The target is the ferric uptake regulation protein of Dyadobacter koreensis.

Target sequence: MILSDEIKNYCTSKNLRCTNNRLMLADYLQKLEGKAEADTLYMMFRKNGIKISPATIYQMLDWMVRQGFVTRIPGDNRRNVYCVQPGPMVS

Starting binder: SAEEFEAFQRYLMRQAGDDPVAPRLLLDLDNVQNRRELARVFARYDPRDLRRILRDFRREYRAAQRAAQ

Folding the sequences together gives this model.
């Protein structure tokens, strides 16, 4: 049920490292009810005093899309929205 | 300006997935510290792609500034 836990468990099962920033991004996305624009997530990092580039935000979101945790959906005014998917590990 | 450059980087981040050039450009700009480095990055891209991207960005940027009045 908690996205950051799902990502952490996935990385552990695949013997992959999972950065703290990636887990924090997942927590921010969950706080936004599983749906957010990349720019909103970027601003949440900055509000919490964490320096992170737009390129890094993109890379983390793209990873989540490629692994199936998140879907990239075109929004109004050509603003992509990222939505949490129920899979590959919905528990 | 520094504010405009950051706005451009955020614009490219929003366009990722819709524009095949935007993700590449976003990553290339991550290390840019000055106008000389920016020009070197731009030189690696098709001028037609750059004109389109910059035109679209400037249109959104100006619209966003007007809305903030």
């Amino acid at each position: 049920m908690i996205l950051s836990d799902e990502i952490k468990n996935y990385c552990t099962s695949k013997n992959l490292r999972c950065t703290n920033n990636r887990l924090m991004l997942a927590d921010y996305l969950q706080k936004l009810e599983g749906k957010a624009e990349a720019d909103t997530l970027y601003m949440m990092f900055r509000k919490n005093g964490i320096k992170i580039s737009p390129a890094t935000i993109y890379q983390m979101l793209d990873w989540m899309v490629r692994q199936g945790f998140v879907t990239r959906i075109p929004g109004d005014n050509r603003r992509n929205v990222y939505c949490v998917q129920p899979g590959p590990m919905v528990s | 300006s520094a504010e405009e450059f950051e706005a451009f980087q955020r614009y490219l981040m929003r366009q990722a997935g819709d524009d095949p050039v935007a993700p590449r450009l976003l990553l290339d700009l991550d290390n840019v510290q000055n106008r000389r480095e920016l020009a070197r990055v731009f030189a690696r891209y098709d001028p037609r792609d750059l004109r389109r991207i910059l035109r679209d960005f400037r249109r959104e940027y100006r619209a966003a500034q007007r809305a903030a009045q």

Every structure and binding effect we discuss comes from a prediction model, not from the bench.

## Variant 1: E6R+Q15E

We begin in the binder's first helix. E6 hydrogen-bonds to target Y42 and forms a salt bridge with R46, while Q15 hydrogen-bonds to the backbone of target R78. With E6R+Q15E, the binder is predicted to bind far more loosely, and no reliable pose emerges. Arginine may repel target R46, but we cannot separate the two mutations.

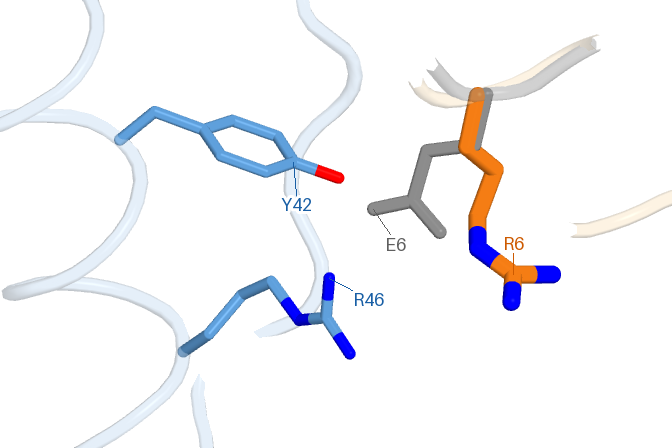
E6R overlaid on the earlier pose, with the old side chain gray, the new one orange, and target Y42 and R46 blue. Here and below, any dashes link polar atoms that lie close in one sampled model; only those that persist from model to model count as bonds in the text.

## Variant 2: R10F+L27I

Binder R10 pairs with target D39 and rests on Y42, close to the like-charged R46. Binder L27 touches target Q59. Here is the call for R10F+L27I: predicted binding is down. I27 keeps its contact, and F10 lies against target Y42 and P54. Binder R14 takes over D39, but E6 loses both partners, which may explain the drop.

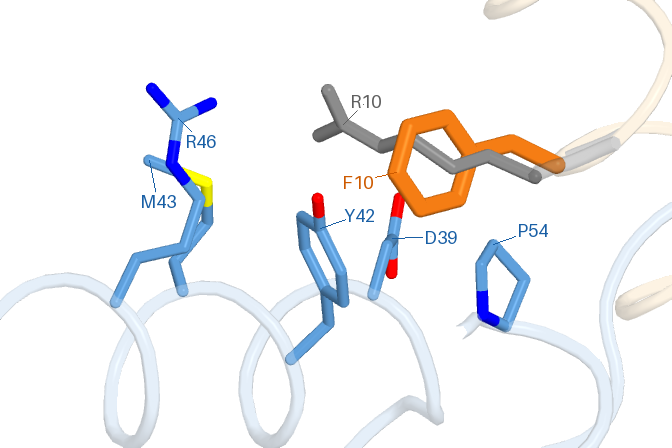
R10F among target D39, Y42, R46 and P54.

## Variant 3: E6Q+E60D

This pair neutralizes E6, the partner of target Y42 and R46, and shortens E60, which has no lasting contact from helix 4. If tested, it is expected to finish far behind the starting design. Its placement is uncertain, plausibly because glutamine cannot form the salt bridge.

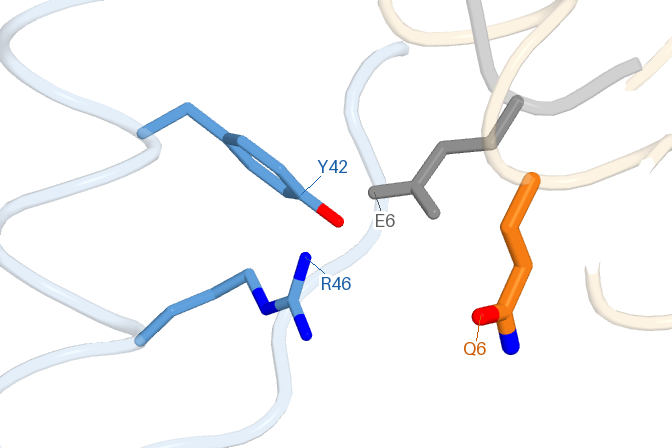
E6Q beside target Y42 and R46.

## Variant 4: N31S

N31 sits in a binder loop, with no consistent hold on the target. With N31S, the binder is predicted to bind more tightly. Serine makes no regular contact either, so the contacts do not explain the gain. We carry N31S forward.

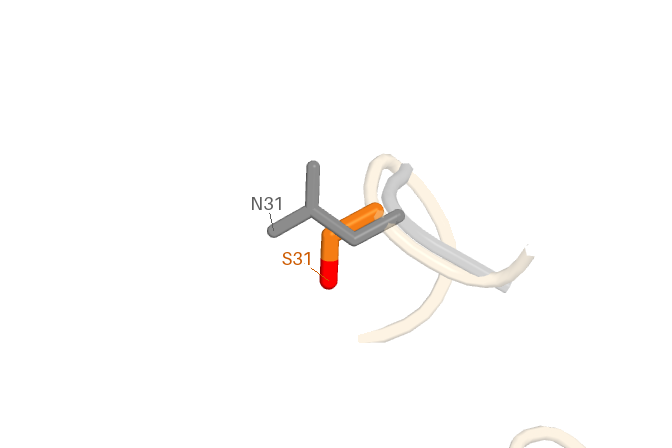
N31S, with no target residue near enough to draw.

## Variant 5: R10K

Lysine keeps the charge with which R10 meets target D39, beside Y42. The call for R10K is that computed binding falls sharply. No dependable pose appears. Charge alone seems insufficient, and arginine's reach and flat tip may both matter.

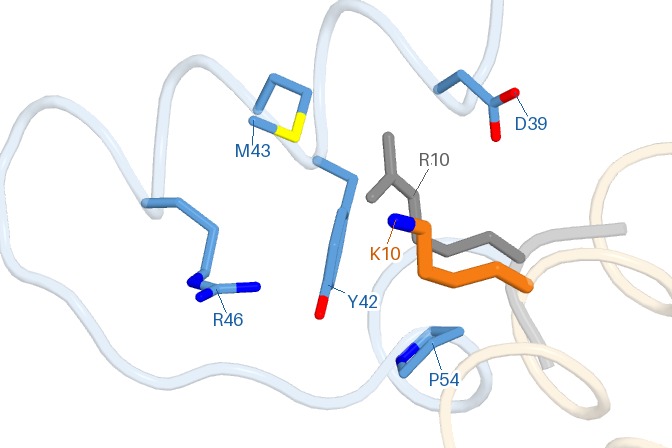
R10K near target D39, Y42 and R46.

## Variant 6: R10W

Now a large ring replaces that same arginine at target D39 and Y42. In a test, we would expect R10W to land far behind the best design so far. The model cannot place it with confidence. Tryptophan cannot form the salt bridge, and its bulk may fit poorly.

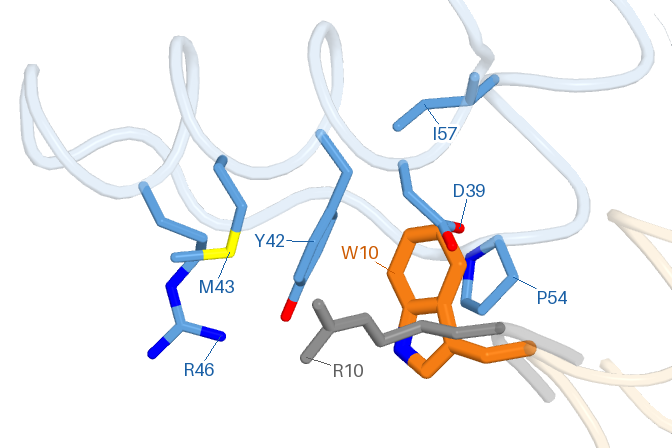
R10W near target D39, Y42, P54 and I57.

## Variant 7: D18N+E37Q

D18, at the end of helix 1, only grazes target R78 and N80. Binder E37, in helix 3, has no regular partner. With D18N+E37Q, predicted binding is far tighter, and we keep both. N18 hydrogen-bonds to target N80 and the R78 backbone, while Q37 stays unengaged. An amide can donate hydrogen bonds where aspartate cannot, a plausible explanation, although neither mutation is tried alone.

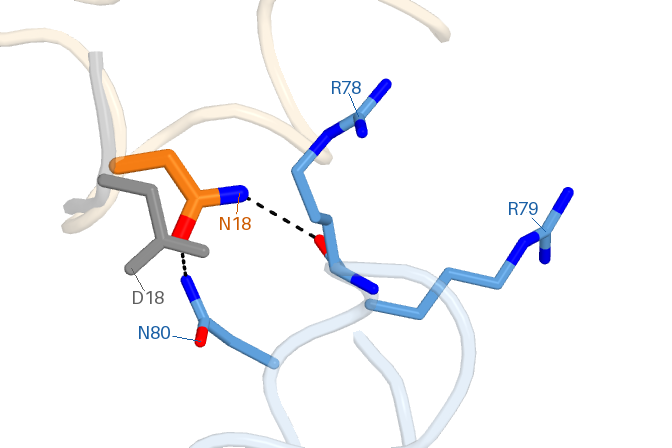
D18N beside target R78, R79 and N80.

## Variant 8: Q9A+D30M

Binder Q9 leans on target P54, while D30, in helix 2, hydrogen-bonds to target S53 and touches A55. Here is the prediction for Q9A+D30M: binding is far down. A9 still meets P54 and M30 still meets A55, but the bond to S53 disappears. That loss is a likely contributor.

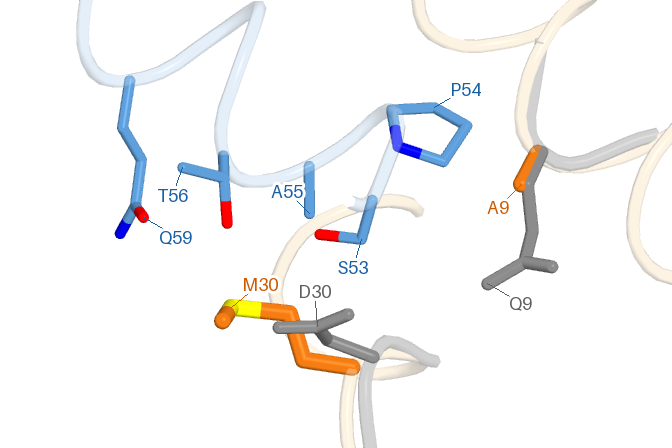
Q9A+D30M around target S53, P54 and A55.

## Variant 9: E6N

E6N offers target Y42 and R46 a shorter, neutral partner in place of glutamate. If tested, it is expected to trail the best design so far by a wide margin. N6 still bonds to Y42, but the salt bridge goes, as does binder N18's bond to target N80. Holding Y42 is apparently not enough.

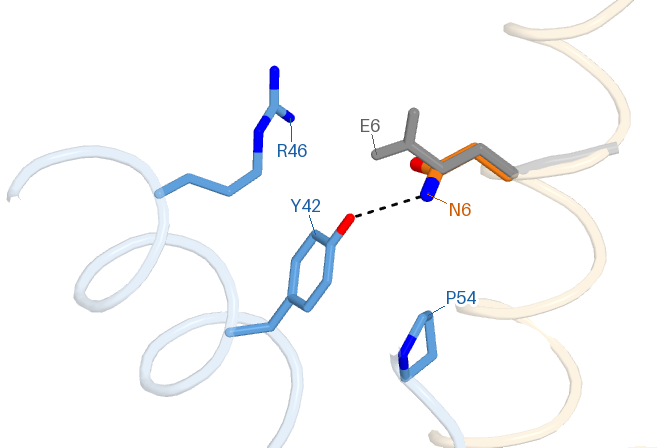
E6N near target Y42, R46 and P54.

## Variant 10: D30L

Here the aspartate at target S53 and A55 changes alone. With D30L, the modelled binder holds far more loosely. Leucine lies against target A55, T56 and Q59 but cannot hydrogen-bond to S53. Binder E6 and Q9 gain contacts, while A16 and N18 lose their bonds to target N80. The aspartate may help align the whole binder.

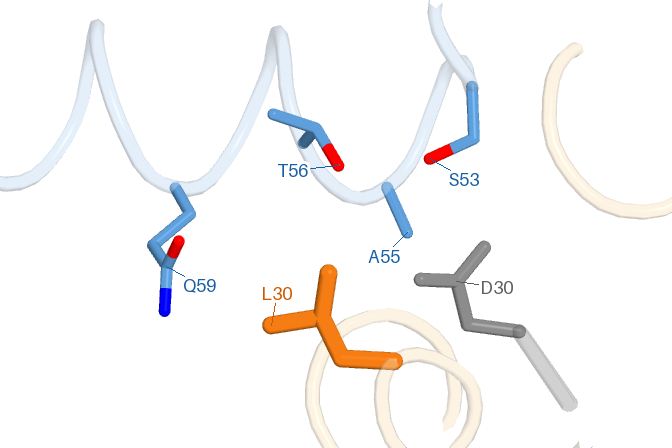
D30L among target S53, A55, T56 and Q59.

## Variant 11: E6Q

On its own, E6Q keeps the size of the residue contacting target Y42 and R46 but removes its charge. The call is a steep fall in predicted binding. No trustworthy pose remains, which points to the negative charge as important.

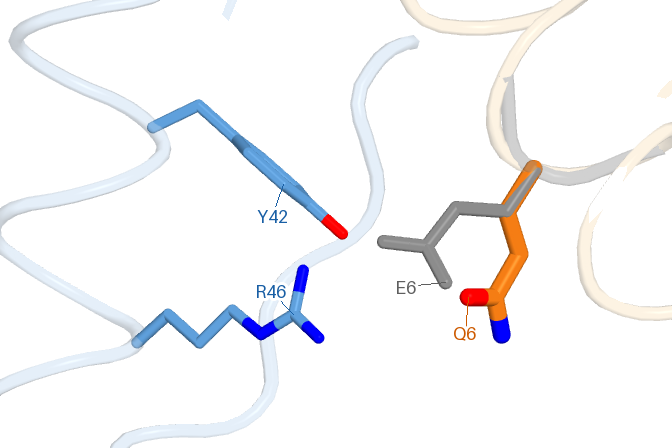
E6Q overlaid on the earlier pose, beside target Y42 and R46.

## Variant 12: E4I+P23K

Binder E4 has no stable contact, and P23, in helix 2, rests on target Y58. If E4I+P23K is tested, we expect it to come out ahead, so both mutations stay. I4 remains unengaged, and K23 still lies on Y58. Binder R10 gains target M43 and R14 pairs with target D39, while A16 loses its bond to target N80 and L27 its contact with Y58. A small repositioning may be responsible, but neither mutation can claim the credit.

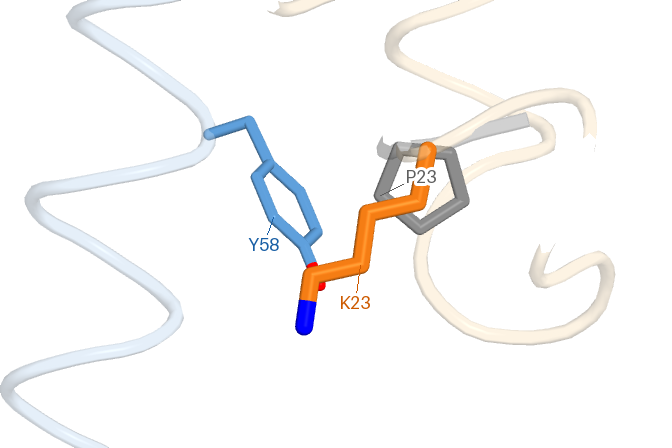
P23K beside target Y58.

## Variant 13: R14Y+L26W

Binder R14 now pairs with target D39 and lies against R79. L26, in helix 2, nestles among target P54, A55 and Y58. With R14Y+L26W, predicted binding is far looser, and the pose is unresolved. A lost salt bridge, crowding by tryptophan, or both could be the cause.

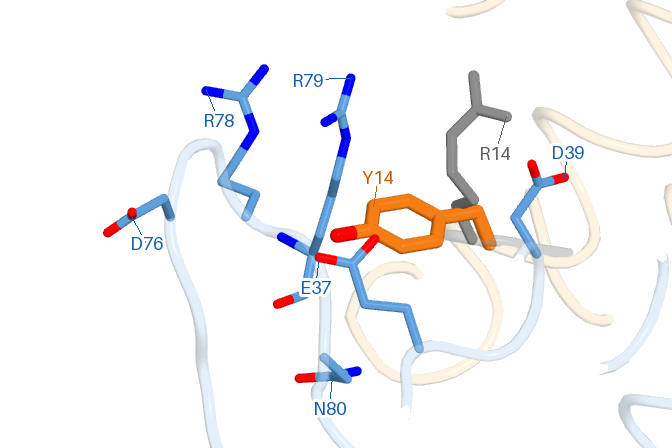
R14Y overlaid on the earlier pose, near target D39, R79 and N80.

## Variant 14: A16W+L26M

Binder A16 and L26 both touch target Y58, with L26 also covering P54 and A55. Here is the call for A16W+L26M: computed binding drops heavily. We get no reliable arrangement. Tryptophan may not fit alanine's space, and methionine may match the surface less well than leucine.

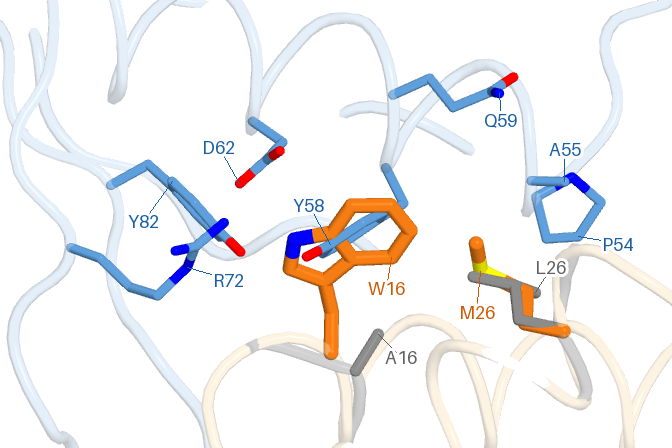
A16W+L26M overlaid on the earlier pose, around target P54, A55, Y58 and R72.

## Variant 15: L26Y

This time only the leucine against target P54, A55 and Y58 changes. In a test, L26Y is expected to fall far behind the best design so far. The model finds no convincing pose, suggesting that this patch suits a compact, nonpolar side chain.

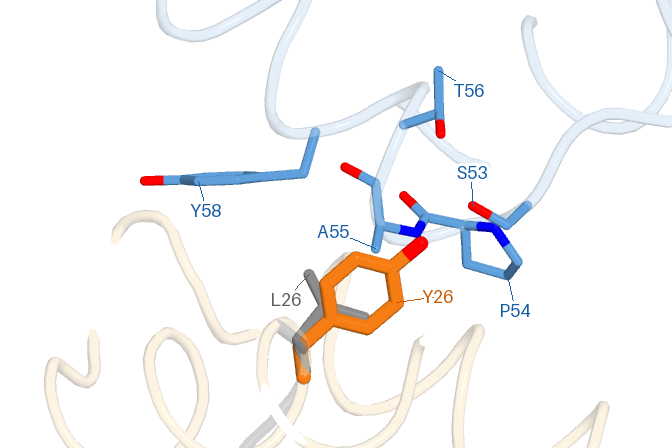
L26Y overlaid on the earlier pose, near target P54, A55 and Y58.

## Variant 16: E6S+L27T

Small hydroxyl-bearing residues replace E6, at target Y42 and R46, and L27, at target Q59. With E6S+L27T, the binder is predicted to bind more loosely. S6 only brushes Y42, and T27 hardly reaches Q59. The missing salt bridge is again a likely cost, though the contacts do not explain why this drop is milder than with E6N or E6Q.

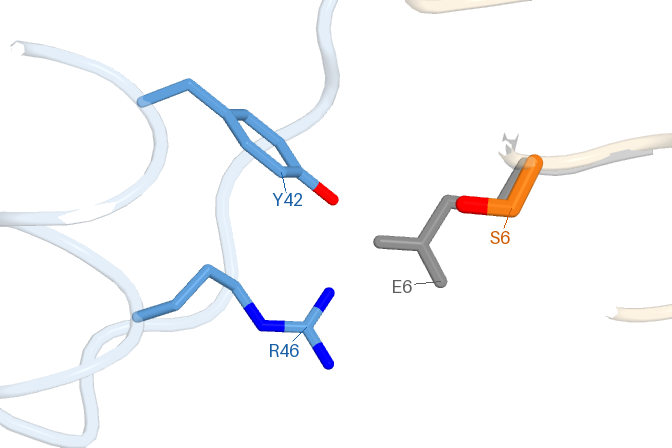
E6S beside target Y42 and R46.

## Variant 17: L27Q+R59K

Binder L27 leans on target Q59, while binder R59, in helix 4, has no lasting partner. The call for L27Q+R59K is that predicted binding is about flat, and we keep neither. Q27 just skims target Q59, and K59 remains unengaged. Leucine's contact here looks dispensable.

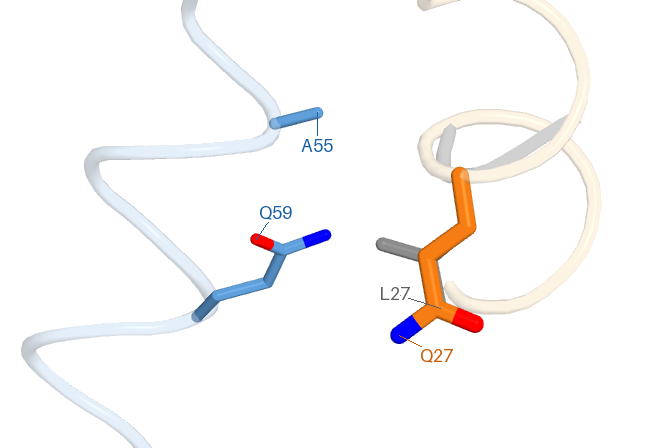
L27Q near target A55 and Q59.

## Variant 18: G17I+L27K

Binder G17 lightly touches target Y58, R72 and N80, and L27 meets target Q59. If tested, G17I+L27K is expected to finish far behind. I17 presses against target R72, and K27 loses contact. Binder M13, N18 and E60 lose their links to target Y42, N80 and R79, respectively. Added bulk at position 17 may wedge the surfaces apart, though lysine could contribute.

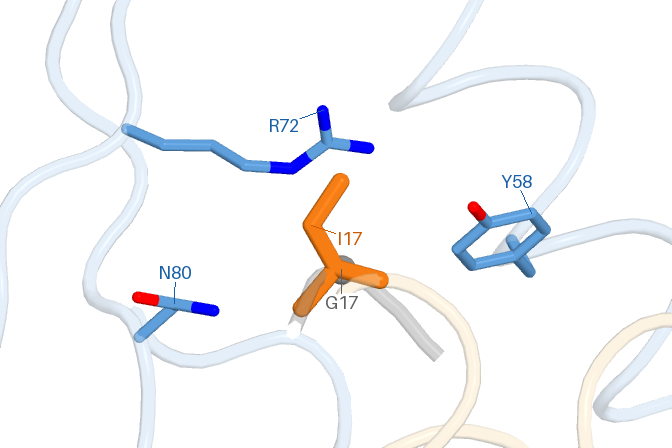
G17I among target Y58, R72 and N80.

## Variant 19: K23Q+L26F

Binder K23 and L26 share target Y58, and L26 also contacts P54 and A55. With K23Q+L26F, modelled binding is far looser, with no settled pose. The result echoes the other rings at position 26, although K23Q may share the blame.

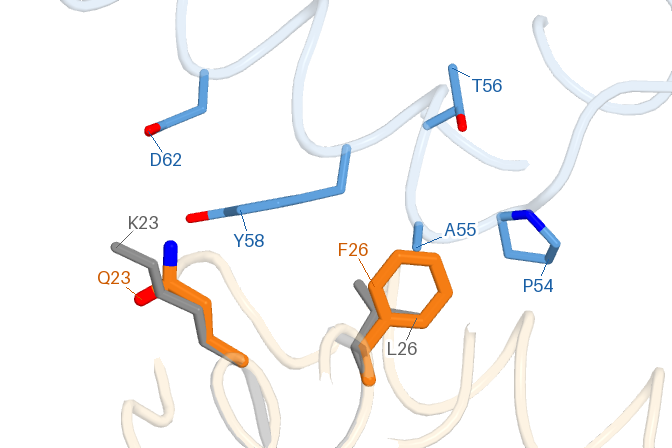
K23Q+L26F overlaid on the earlier pose, near target P54, A55 and Y58.

## What the predictions favor

The best design overall is variant 12, carrying E4I+D18N+P23K+N31S+E37Q. It has a confidently modelled interface and is predicted to bind far better than the start.

Final binder: SAEIFEAFQRYLMRQAGNDPVAKRLLLDLDSVQNRRQLARVFARYDPRDLRRILRDFRREYRAAQRAAQ

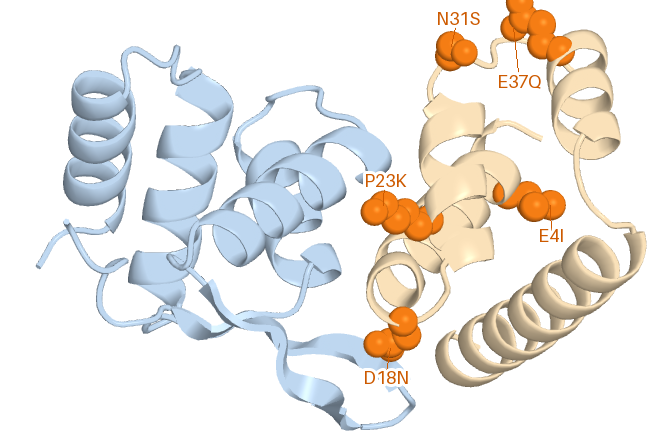
The final complex, with the target pale blue, the binder pale orange and the mutated side chains as orange spheres.

So what does this target want? Along binder helix 1, the predictions favor glutamate at position 6 for target Y42 and R46, and arginine at 10 for target D39. Binder R14 also pairs with D39, and M13, never mutated, lies across target A38, D39, Y42, P54 and I57. Paired mutations suggest small residues at 16 and 17, and asparagine at 18 to hydrogen-bond with target R78 and N80.

Along helix 2, they favor leucine at 26 for target P54, A55 and Y58, and aspartate at 30 for target S53. Lysine at 23 is accommodated against Y58, and position 27 appears more forgiving.

The predictions argue against removing the charge at 6, replacing arginine at 10 even with lysine, adding bulk at 16 or 17, putting a ring at 26, or trading the hydrogen bond at 30 for nonpolar contact.